# A minibinder against bacterial acetoacetate-CoA ligase

Target, acetoacetate-CoA ligase: MRIGTAEIYRVVEQVSGVIDSLVVCCELKDGGFYMPLFVQLADNMTLNENLIHEIKTELRTKCSPRHIPDEILIISEIPYTLTGKKMEIPVRKVLMGNPVNTAFNIDSMKNPKSIDYFLKLSQKLM

Starting binder: DRELRRIRRLFRKLKRVYREKEPDAKAVVVVQMRRIEYLAERHGSEEAMRMYEEARRIYARLQ

Predicted starting complex, target first:
């Protein structure tokens, strides 16, 4: 099994300015893995080099080097189910190239427009 | 050599994205680098390994 995401959220979401986060580990078509960490920041915050370094340092020291993501990306909102669960599996599926309508159930989402970012990112990654 | 052609295609995309400074360039570069890593390691040729090494250098410049 892969890295436990709850450990990552506990560390990352305690970093000043980070209000929410989502991590997925994607198996790539040709093989290999890509593990992006998406962060939602407080208003007027930017994802600058200092914040990136702080997040990576916290993950290294409080978790392990294996918990350091390949990329940290800013996002305006994290996708949630109506029951308040982070939608890790649907995001991973879209980033791995699955169609949105098979990866997400829009009717079960609190914030369906959050999907748009991941669709655009997935298209660029292809 | 089908795999070498695939590595070349991924490497060209990686270089184009870096050169043109496209939005989300870092994410695209790291993904193509990881794909190239996997394929080049299995292929083993000097050309494949050189492409992987250059992909790593490009990725490092974005950090």
């Amino acid at each position: 099994m892969r890295i436990g995401t709850a450990e990552i959220y506990r560390v990352v979401e305690q970093v000043s300015g980070v209000i929410d986060s989502l991590v997925v580990c994607c198996e790539l078509k040709d093989g290999g893995f890509y593990m992006p960490l998406f962060v939602q920041l407080a208003d007027n915050m930017t994802l600058n080099e200092n914040l990136i370094h702080e997040i990576k340092t916290e993950l290294r020291t409080k978790c392990s080097p294996r918990h350091i993501p390949d990329e940290i990306l800013i996002i305006s909102e994290i996708p949630y189910t109506l029951t308040g669960k982070k939608m890790e599996i649907p995001v991973r599926k879209v980033l791995m190239g699955n169609p949105v309508n098979t990866a997400f159930n829009i009717d079960s989402m609190k914030n369906p427009k959050s999907i748009d970012y991941f669709l655009k990112l997935s298209q660029k990654l292809m | 050599d089908r795999e070498l052609r695939r590595i070349r295609r991924l490497f060209r995309k990686l270089k184009r994205v870096y050169r043109e400074k496209e939005p989300d360039a870092k994410a695209v570069v790291v993904v193509q680098m990881r794909r190239i890593e996997y394929l080049a390691e299995r292929h083993g040729s000097e050309e494949a390994m050189r492409m992987y090494e250059e992909a790593r250098r490009i990725y490092a410049r974005l950090q």

All structures and binding changes described here come from computer prediction, not from laboratory measurement.

## The target's C-terminus and Leu28 patch

Step 1 makes two binder changes, Lys13Arg and Val31Leu. Lys13, in helix 1, hydrogen-bonds to the backbone of the target's terminal Met126, while Val31, in helix 2, sits against target Leu28, Tyr34 and Leu125. Predicted affinity falls, so the starting design remains the template, the best design so far. The variant has no reliable pose. Leucine may crowd a site that fits valine, though the arginine could also be responsible.

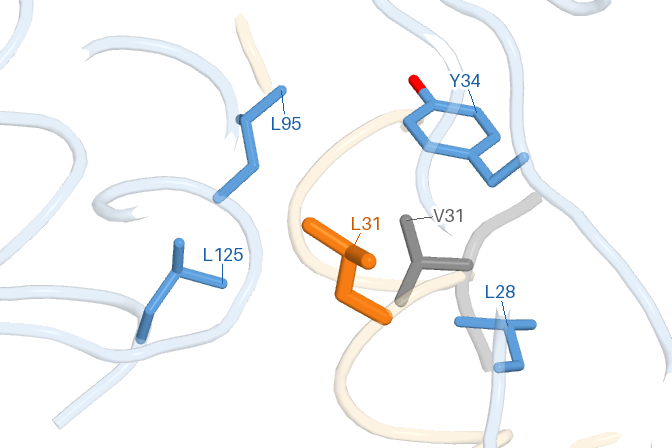
Val31Leu beside target Leu28, Tyr34, Leu95 and Leu125, with the old side chain gray, the new one orange and target residues blue. Throughout, dashed lines are the polar contacts of just the one model drawn; a bond that most other predictions lack is treated as absent in the text.

Step 2 combines Lys13Ile with Arg35Leu. Besides altering the link to target Met126, this replaces an arginine that lies against target Leu28 and Asp30 and forms a salt bridge with the latter. Predicted binding is far weaker, and the model cannot place the binder with confidence. Neither new side chain can donate a hydrogen bond or pair with an acid, so both polar attachments are presumably lost.

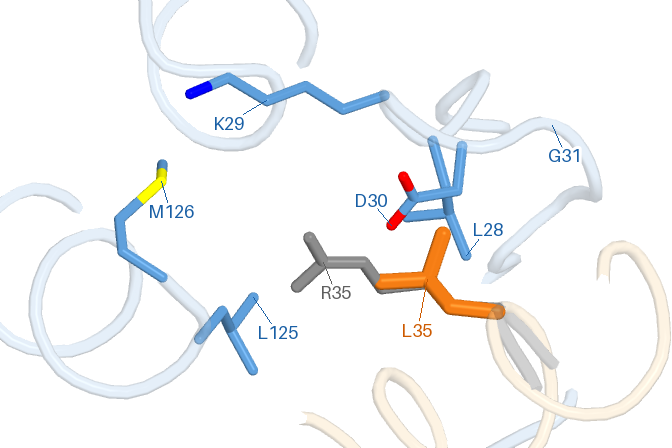
Arg35Leu overlaid on the template's pose, near target Leu28, Lys29 and Asp30.

## Binder positions away from the interface

Step 3 tries Phe11Tyr in helix 1 and Lys21Pro in the following loop. Neither original residue keeps a steady contact with the target. Predicted affinity is essentially unchanged, and the template stays. The replacements make no lasting contact either, which probably explains why even a proline is tolerated.

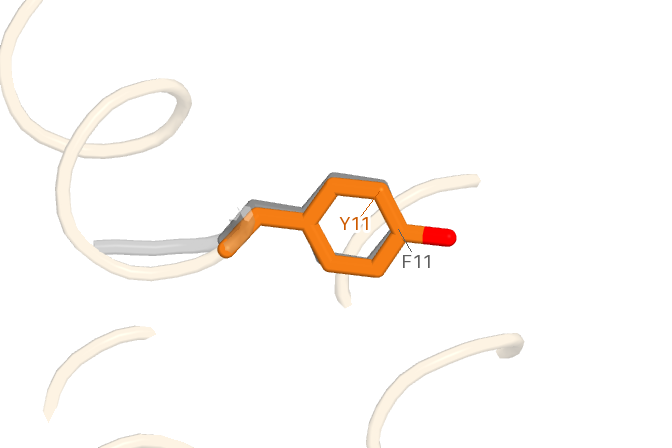
Phe11Tyr, with no target residue close enough to be drawn.

## Helix 2 and the target's acidic residues

Step 4 introduces Arg34Pro and Gln63Asn. Arg34 forms a salt bridge with target Asp70, and Gln63, at the binder's end, only grazes target Lys56. The pair is predicted to diminish binding sharply, leaving no dependable pose. Proline is the likelier cause, since it removes the charge and lacks the backbone NH that a helix needs.

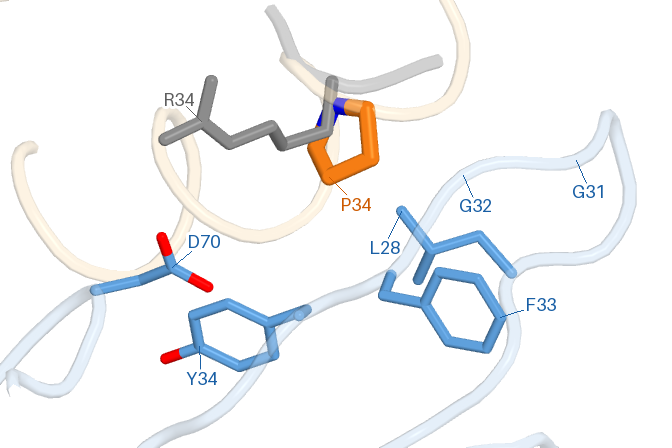
Arg34Pro overlaid on the template's pose, near target Phe33, Tyr34 and Asp70.

Step 5 pairs Val30Leu with Arg35Glu. Binder Val30 rests on target Tyr34, and Arg35 is the salt-bridge partner of target Asp30. The variant underperforms by a wide margin in silico, and its placement is uncertain. Glutamate would set one negative charge against another, although the leucine may add to the loss.

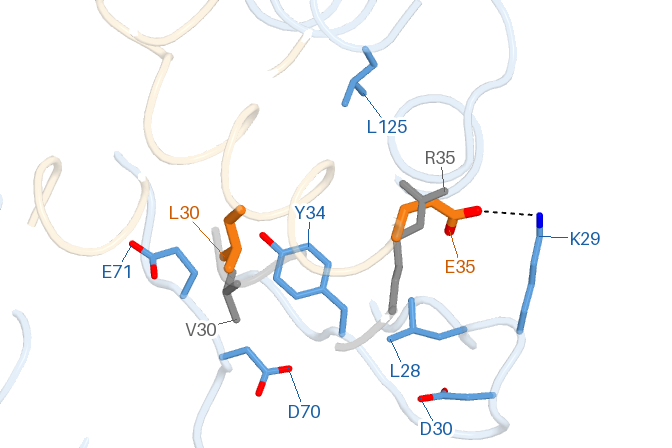
Arg35Glu and Val30Leu with target Leu28, Asp30, Tyr34 and Asp70.

Step 6 makes Leu39Phe and Gln63Arg. Leu39 leans on target Asp30, while Gln63 has only its glancing contact with target Lys56. Predicted affinity falls steeply, and no trustworthy pose emerges. The contacts do not explain so large a loss, though a bulky ring by the Asp30 loop or a positive charge near Lys56 might contribute.

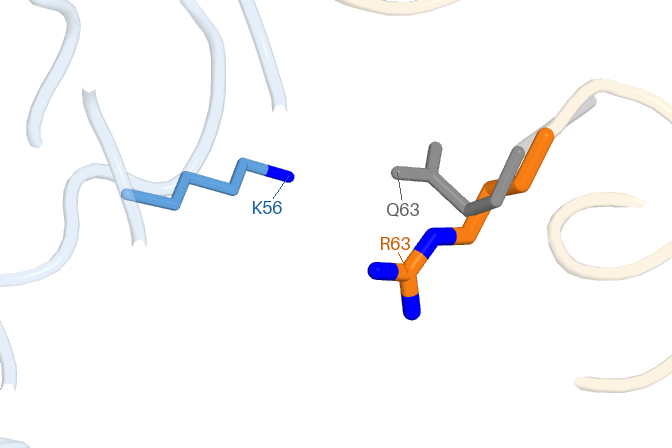
Gln63Arg overlaid on the template's pose, beside target Lys56.

Step 7 tests Lys26Gln and Arg34Met. Lys26 lies against target Glu71 and pairs with its charge, next to the salt bridge from Arg34 to target Asp70. Predicted binding is much weaker, again without a settled pose. Both replacements suit a helix, so the loss suggests that this acidic patch needs a positive partner at one or both positions.

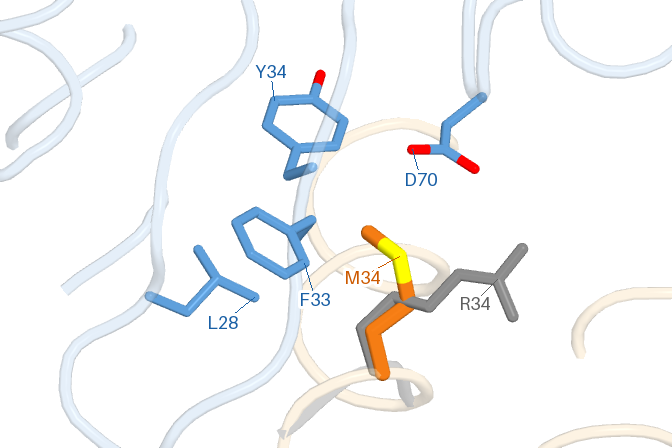
Arg34Met overlaid on the template's pose, near target Leu28, Phe33, Tyr34 and Asp70.

## The turn around target Asp30

Step 8 brings in Arg6Tyr and Tyr38His. Arg6 makes a salt bridge with target Asp30, and Tyr38 covers target Asp30, Gly31 and Gly32. Predicted affinity rises, and this variant becomes the template.

Tyr6 both hydrogen-bonds to Asp30 and rests against it. His38 stays on the two glycines and adds a hydrogen bond to the Gly32 backbone. Binder Arg34 gains a bond to the backbone of target Phe33, although Arg35 now lies near the like charge of target Lys29. Glycines leave the backbone exposed, which may favor a compact polar ring, but the two changes cannot be credited separately.

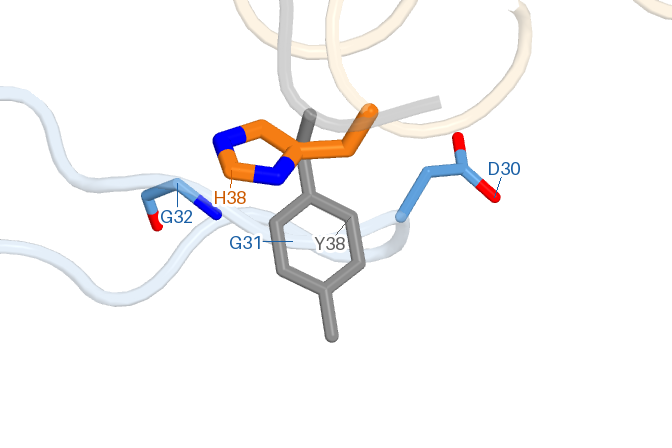
Tyr38His against target Asp30, Gly31 and Gly32.

## The target's C-terminus and the Tyr34–Glu71 surface

Step 9 applies Lys13Tyr and Tyr59Ser. In the new template, Lys13 bonds to the backbone of target Lys124 and Met126, and Tyr59, in helix 3, bonds to target Glu71 and the Asp70 backbone. The changes are predicted to diminish binding greatly, and the pose becomes unreliable. Serine is probably too short to bridge the same gap, and tyrosine lacks the charge that suits the carbonyls at the end of a helix.

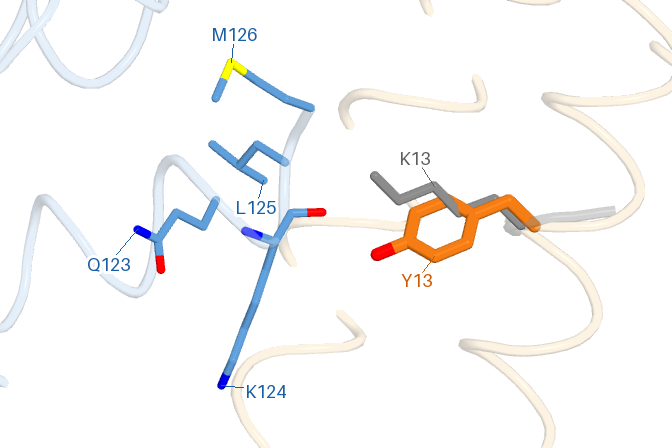
Lys13Tyr overlaid on the template's pose, near target Gln123, Lys124, Leu125 and Met126.

Step 10 joins Lys13Arg to Ala27Ile. Lys13 holds the target's terminal backbone, while Ala27 only brushes target Tyr34, Glu71, Leu121 and Leu125. The variant falls far short of the template in silico.

Arg13 nevertheless extends its bonding to the Leu125 backbone, and Ile27 presses on target Tyr34, Pro36, Leu73 and Leu121. Binder His38 and Tyr59 also gain contacts, while Arg34 loses its bond to target Phe33. The added contacts do not account for the result; perhaps isoleucine shifts helix 2 out of its preferred position.

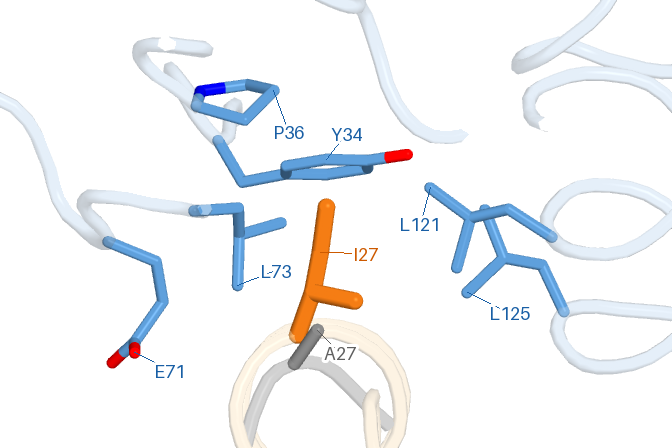
Ala27Ile among target Tyr34, Pro36, Glu71, Leu73, Leu121 and Leu125.

Step 11 makes Val28Ile and Val30Ile, at positions that touch target Lys124 and Tyr34 respectively. Predicted binding is stronger, and both changes enter the template. Ile28 keeps the Lys124 contact, while Ile30 now reaches target Asp70 as well as Tyr34. Isoleucine retains valine's branching next to the backbone and adds one carbon, which may fill spare room without disturbing the fit.

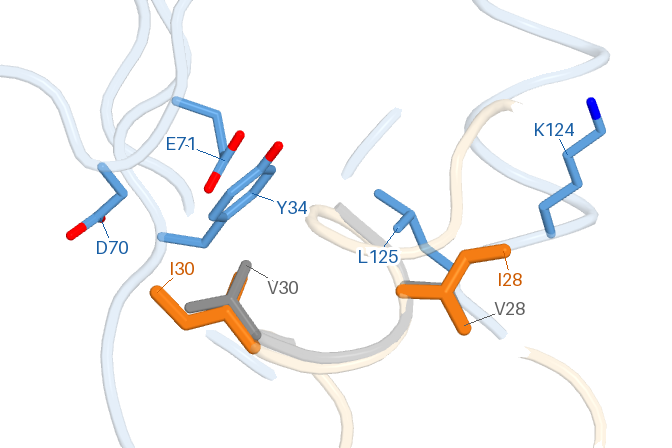
Val30Ile and Val28Ile with target Tyr34, Asp70, Glu71, Lys124 and Leu125.

Step 12 tries Val31Tyr and Leu39Lys. Val31 occupies the hydrophobic patch of target Leu28, Tyr34 and Leu125, and Leu39 touches target Asp30. Predicted affinity drops heavily.

Tyr31 keeps those neighbors, reaches target Met126 and bonds to the backbone of target Leu95. Lys39 forms a salt bridge with Asp30, and binder Lys13 adds a bond to the Leu125 backbone. These contacts look favorable and leave the loss unexplained, though steps 1 and 12 both fit a site with little room beyond valine.

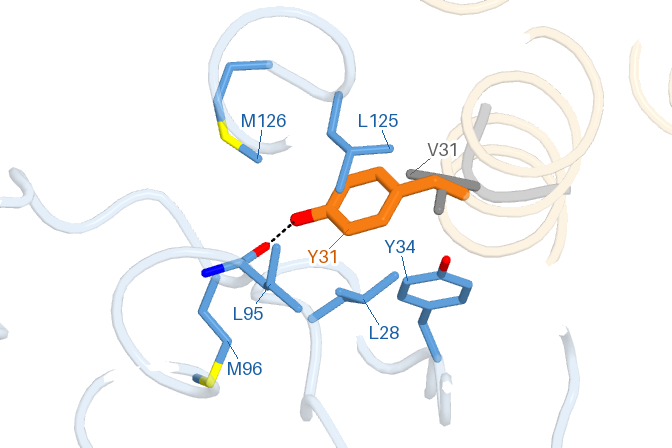
Val31Tyr among target Leu28, Tyr34, Leu95, Met96, Leu125 and Met126.

Step 13 introduces Asp24Ser and Ala27Ser. Asp24, in the loop before helix 2, lies against target Leu121 and Lys124 and forms a salt bridge with the lysine. Ala27 lightly touches target Tyr34, Glu71 and Leu125. The pair underperforms in silico.

Ser24 hardly reaches its former partners. Ser27 hydrogen-bonds to Tyr34 and Glu71, and binder Ile30 gains contact with Glu71. These gains may not repay the cover lost at position 24, or the cost of burying a hydroxyl.

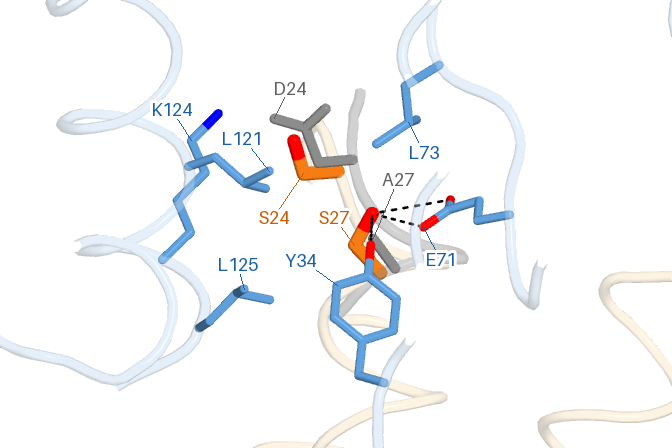
Ala27Ser and Asp24Ser with target Tyr34, Glu71, Leu121 and Lys124.

Step 14 combines Lys13Arg with Ile30Leu. Lys13 bonds to the backbone of target Lys124 and Met126, and Ile30 rests on target Tyr34 and Asp70. Predicted binding is weaker. Both replacements keep the same partners, and binder Arg34 adds contact with target Leu28, so the contacts offer no clear cause. Side-chain shape may matter, since every variant with Arg13 or Leu30 has lost ground, though neither is tested alone.

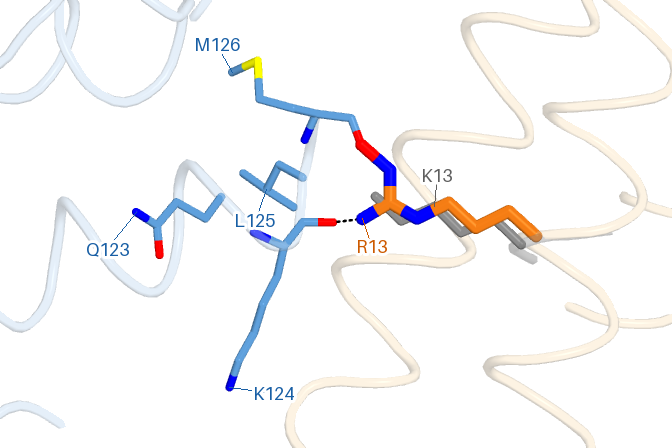
Lys13Arg near target Gln123, Lys124, Leu125 and Met126.

## The binder loop and the target's terminal helix

Step 15 tests Asp24Val and Val31Lys. Asp24 meets target Leu121 and Lys124, while Val31 contacts target Leu28, Tyr34 and Leu125. Predicted affinity falls sharply, and the model finds no convincing pose. Lysine would push a long, charged side chain into a hydrophobic site, a plausible main cause. Valine at 24 also gives up the salt bridge and offers little surface in return.

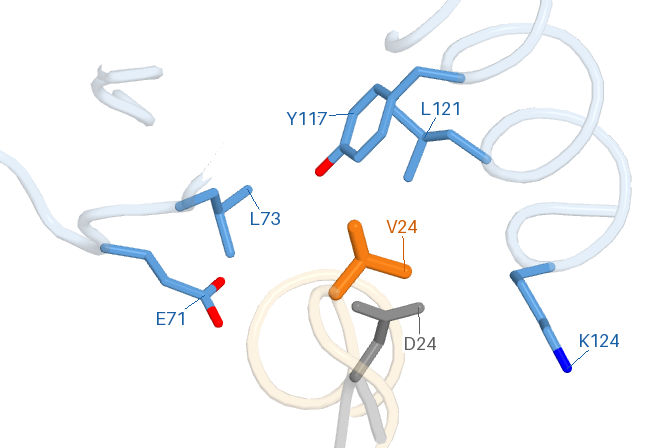
Asp24Val near target Glu71, Leu73, Tyr117, Leu121 and Lys124.

Step 16 makes Asp24Trp and Ile28Val, the latter restoring the starting residue. Both old side chains touch target Lys124, with Asp24 also supplying the salt bridge and contacting target Leu121. The pair is predicted to boost binding and becomes the template.

Trp24 spreads across target Tyr117, Lys120, Leu121 and Lys124 and hydrogen-bonds to Tyr117, while Val28 still touches Lys124. Binder Glu22 now lies against Lys124 and takes over the salt bridge, though binder Arg16 is also close to that positive charge. The broad ring probably covers helix surface that aspartate, serine and valine cannot reach, although the reversion at 28 may contribute.

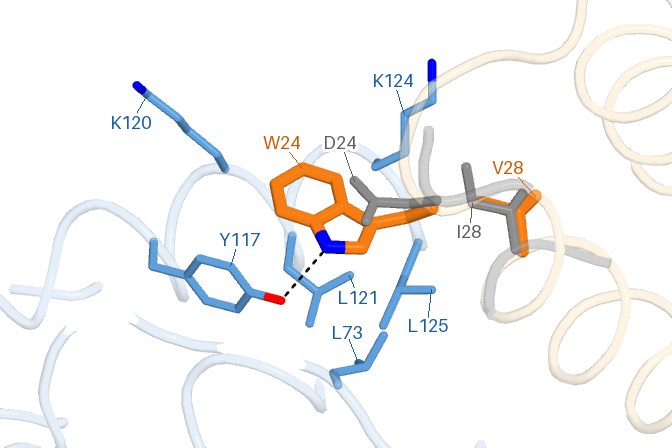
Asp24Trp and Ile28Val with target Tyr117, Lys120, Leu121, Lys124 and Leu125.

Step 17 pairs Lys13Glu with Arg34Lys. Lys13 bonds to the target's terminal backbone, and Arg34 engages target Asp70 and the Phe33 backbone. Predicted affinity falls, so the template stands.

Lys34 preserves both interactions and touches target Leu28, and binder Ile30 reaches target Glu71. Glu13, however, has no stable contact. Nearby, binder Gln32 loses its bond to the backbone of target Leu125, and Glu22 no longer rests against Lys124. This points to the charge reversal, because glutamate cannot donate hydrogen bonds to carbonyls.

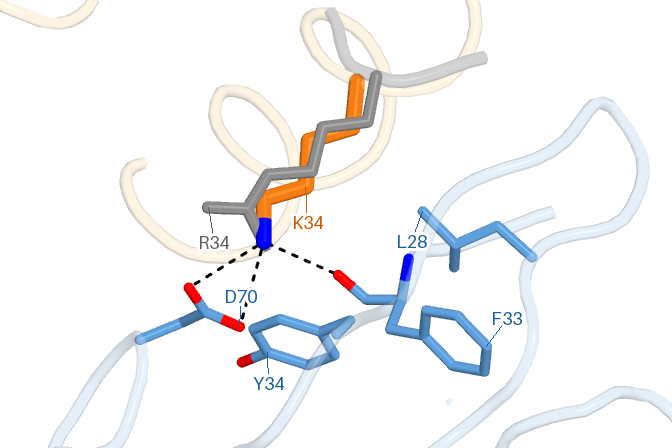
Arg34Lys with target Leu28, Phe33, Tyr34 and Asp70.

## The resulting interface

The best design overall comes from step 16 and carries Arg6Tyr, Asp24Trp, Val30Ile and Tyr38His. Its modelled interface is confident, and its predicted binding is far stronger than that of the starting design.

Final binder: DRELRYIRRLFRKLKRVYREKEPWAKAVVIVQMRRIEHLAERHGSEEAMRMYEEARRIYARLQ

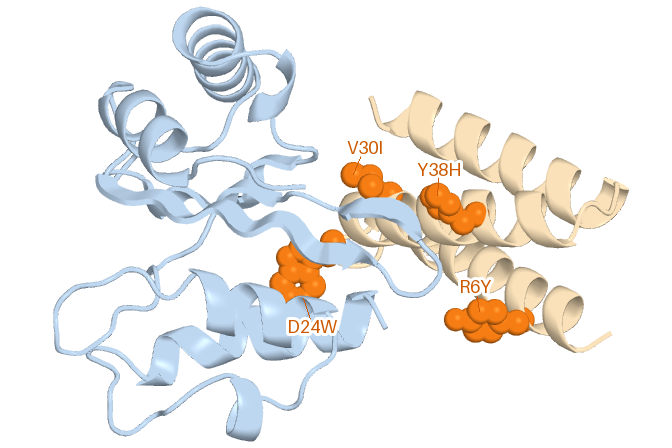
The whole final complex, with the target pale blue, the binder pale orange and the side chains that differ from the start as orange spheres.

## What the target wants from a binder

Every step changes two residues, so preferences at single positions are inferences. The predictions favor a close hydrophobic fit along helix 2, with valine at 31 against target Leu28, Tyr34 and Leu125, isoleucine at 30, and a small alanine at 27. Position 28 accepts valine or isoleucine. In the loop, they favor a broad aromatic at 24 on the target's terminal helix, with Glu22 pairing with target Lys124.

Around this center, they favor positive side chains at 34 for target Asp70 and at 35 for target Asp30, and keeping Lys26 beside target Glu71. Lys13 and Gln32 hold the target's terminal backbone, and every variant replacing Lys13 underperforms in silico. At the Asp30 turn, the favored combination is Tyr6, His38 and Leu39.

The predictions argue against larger or charged residues at 31, leucine at 30, proline within helix 2, and acidic or hydrophobic replacements at 13 and 35. Extra contacts alone are a poor guide, since the variants with Ile27 and Tyr31 gain them yet are predicted to bind much more weakly.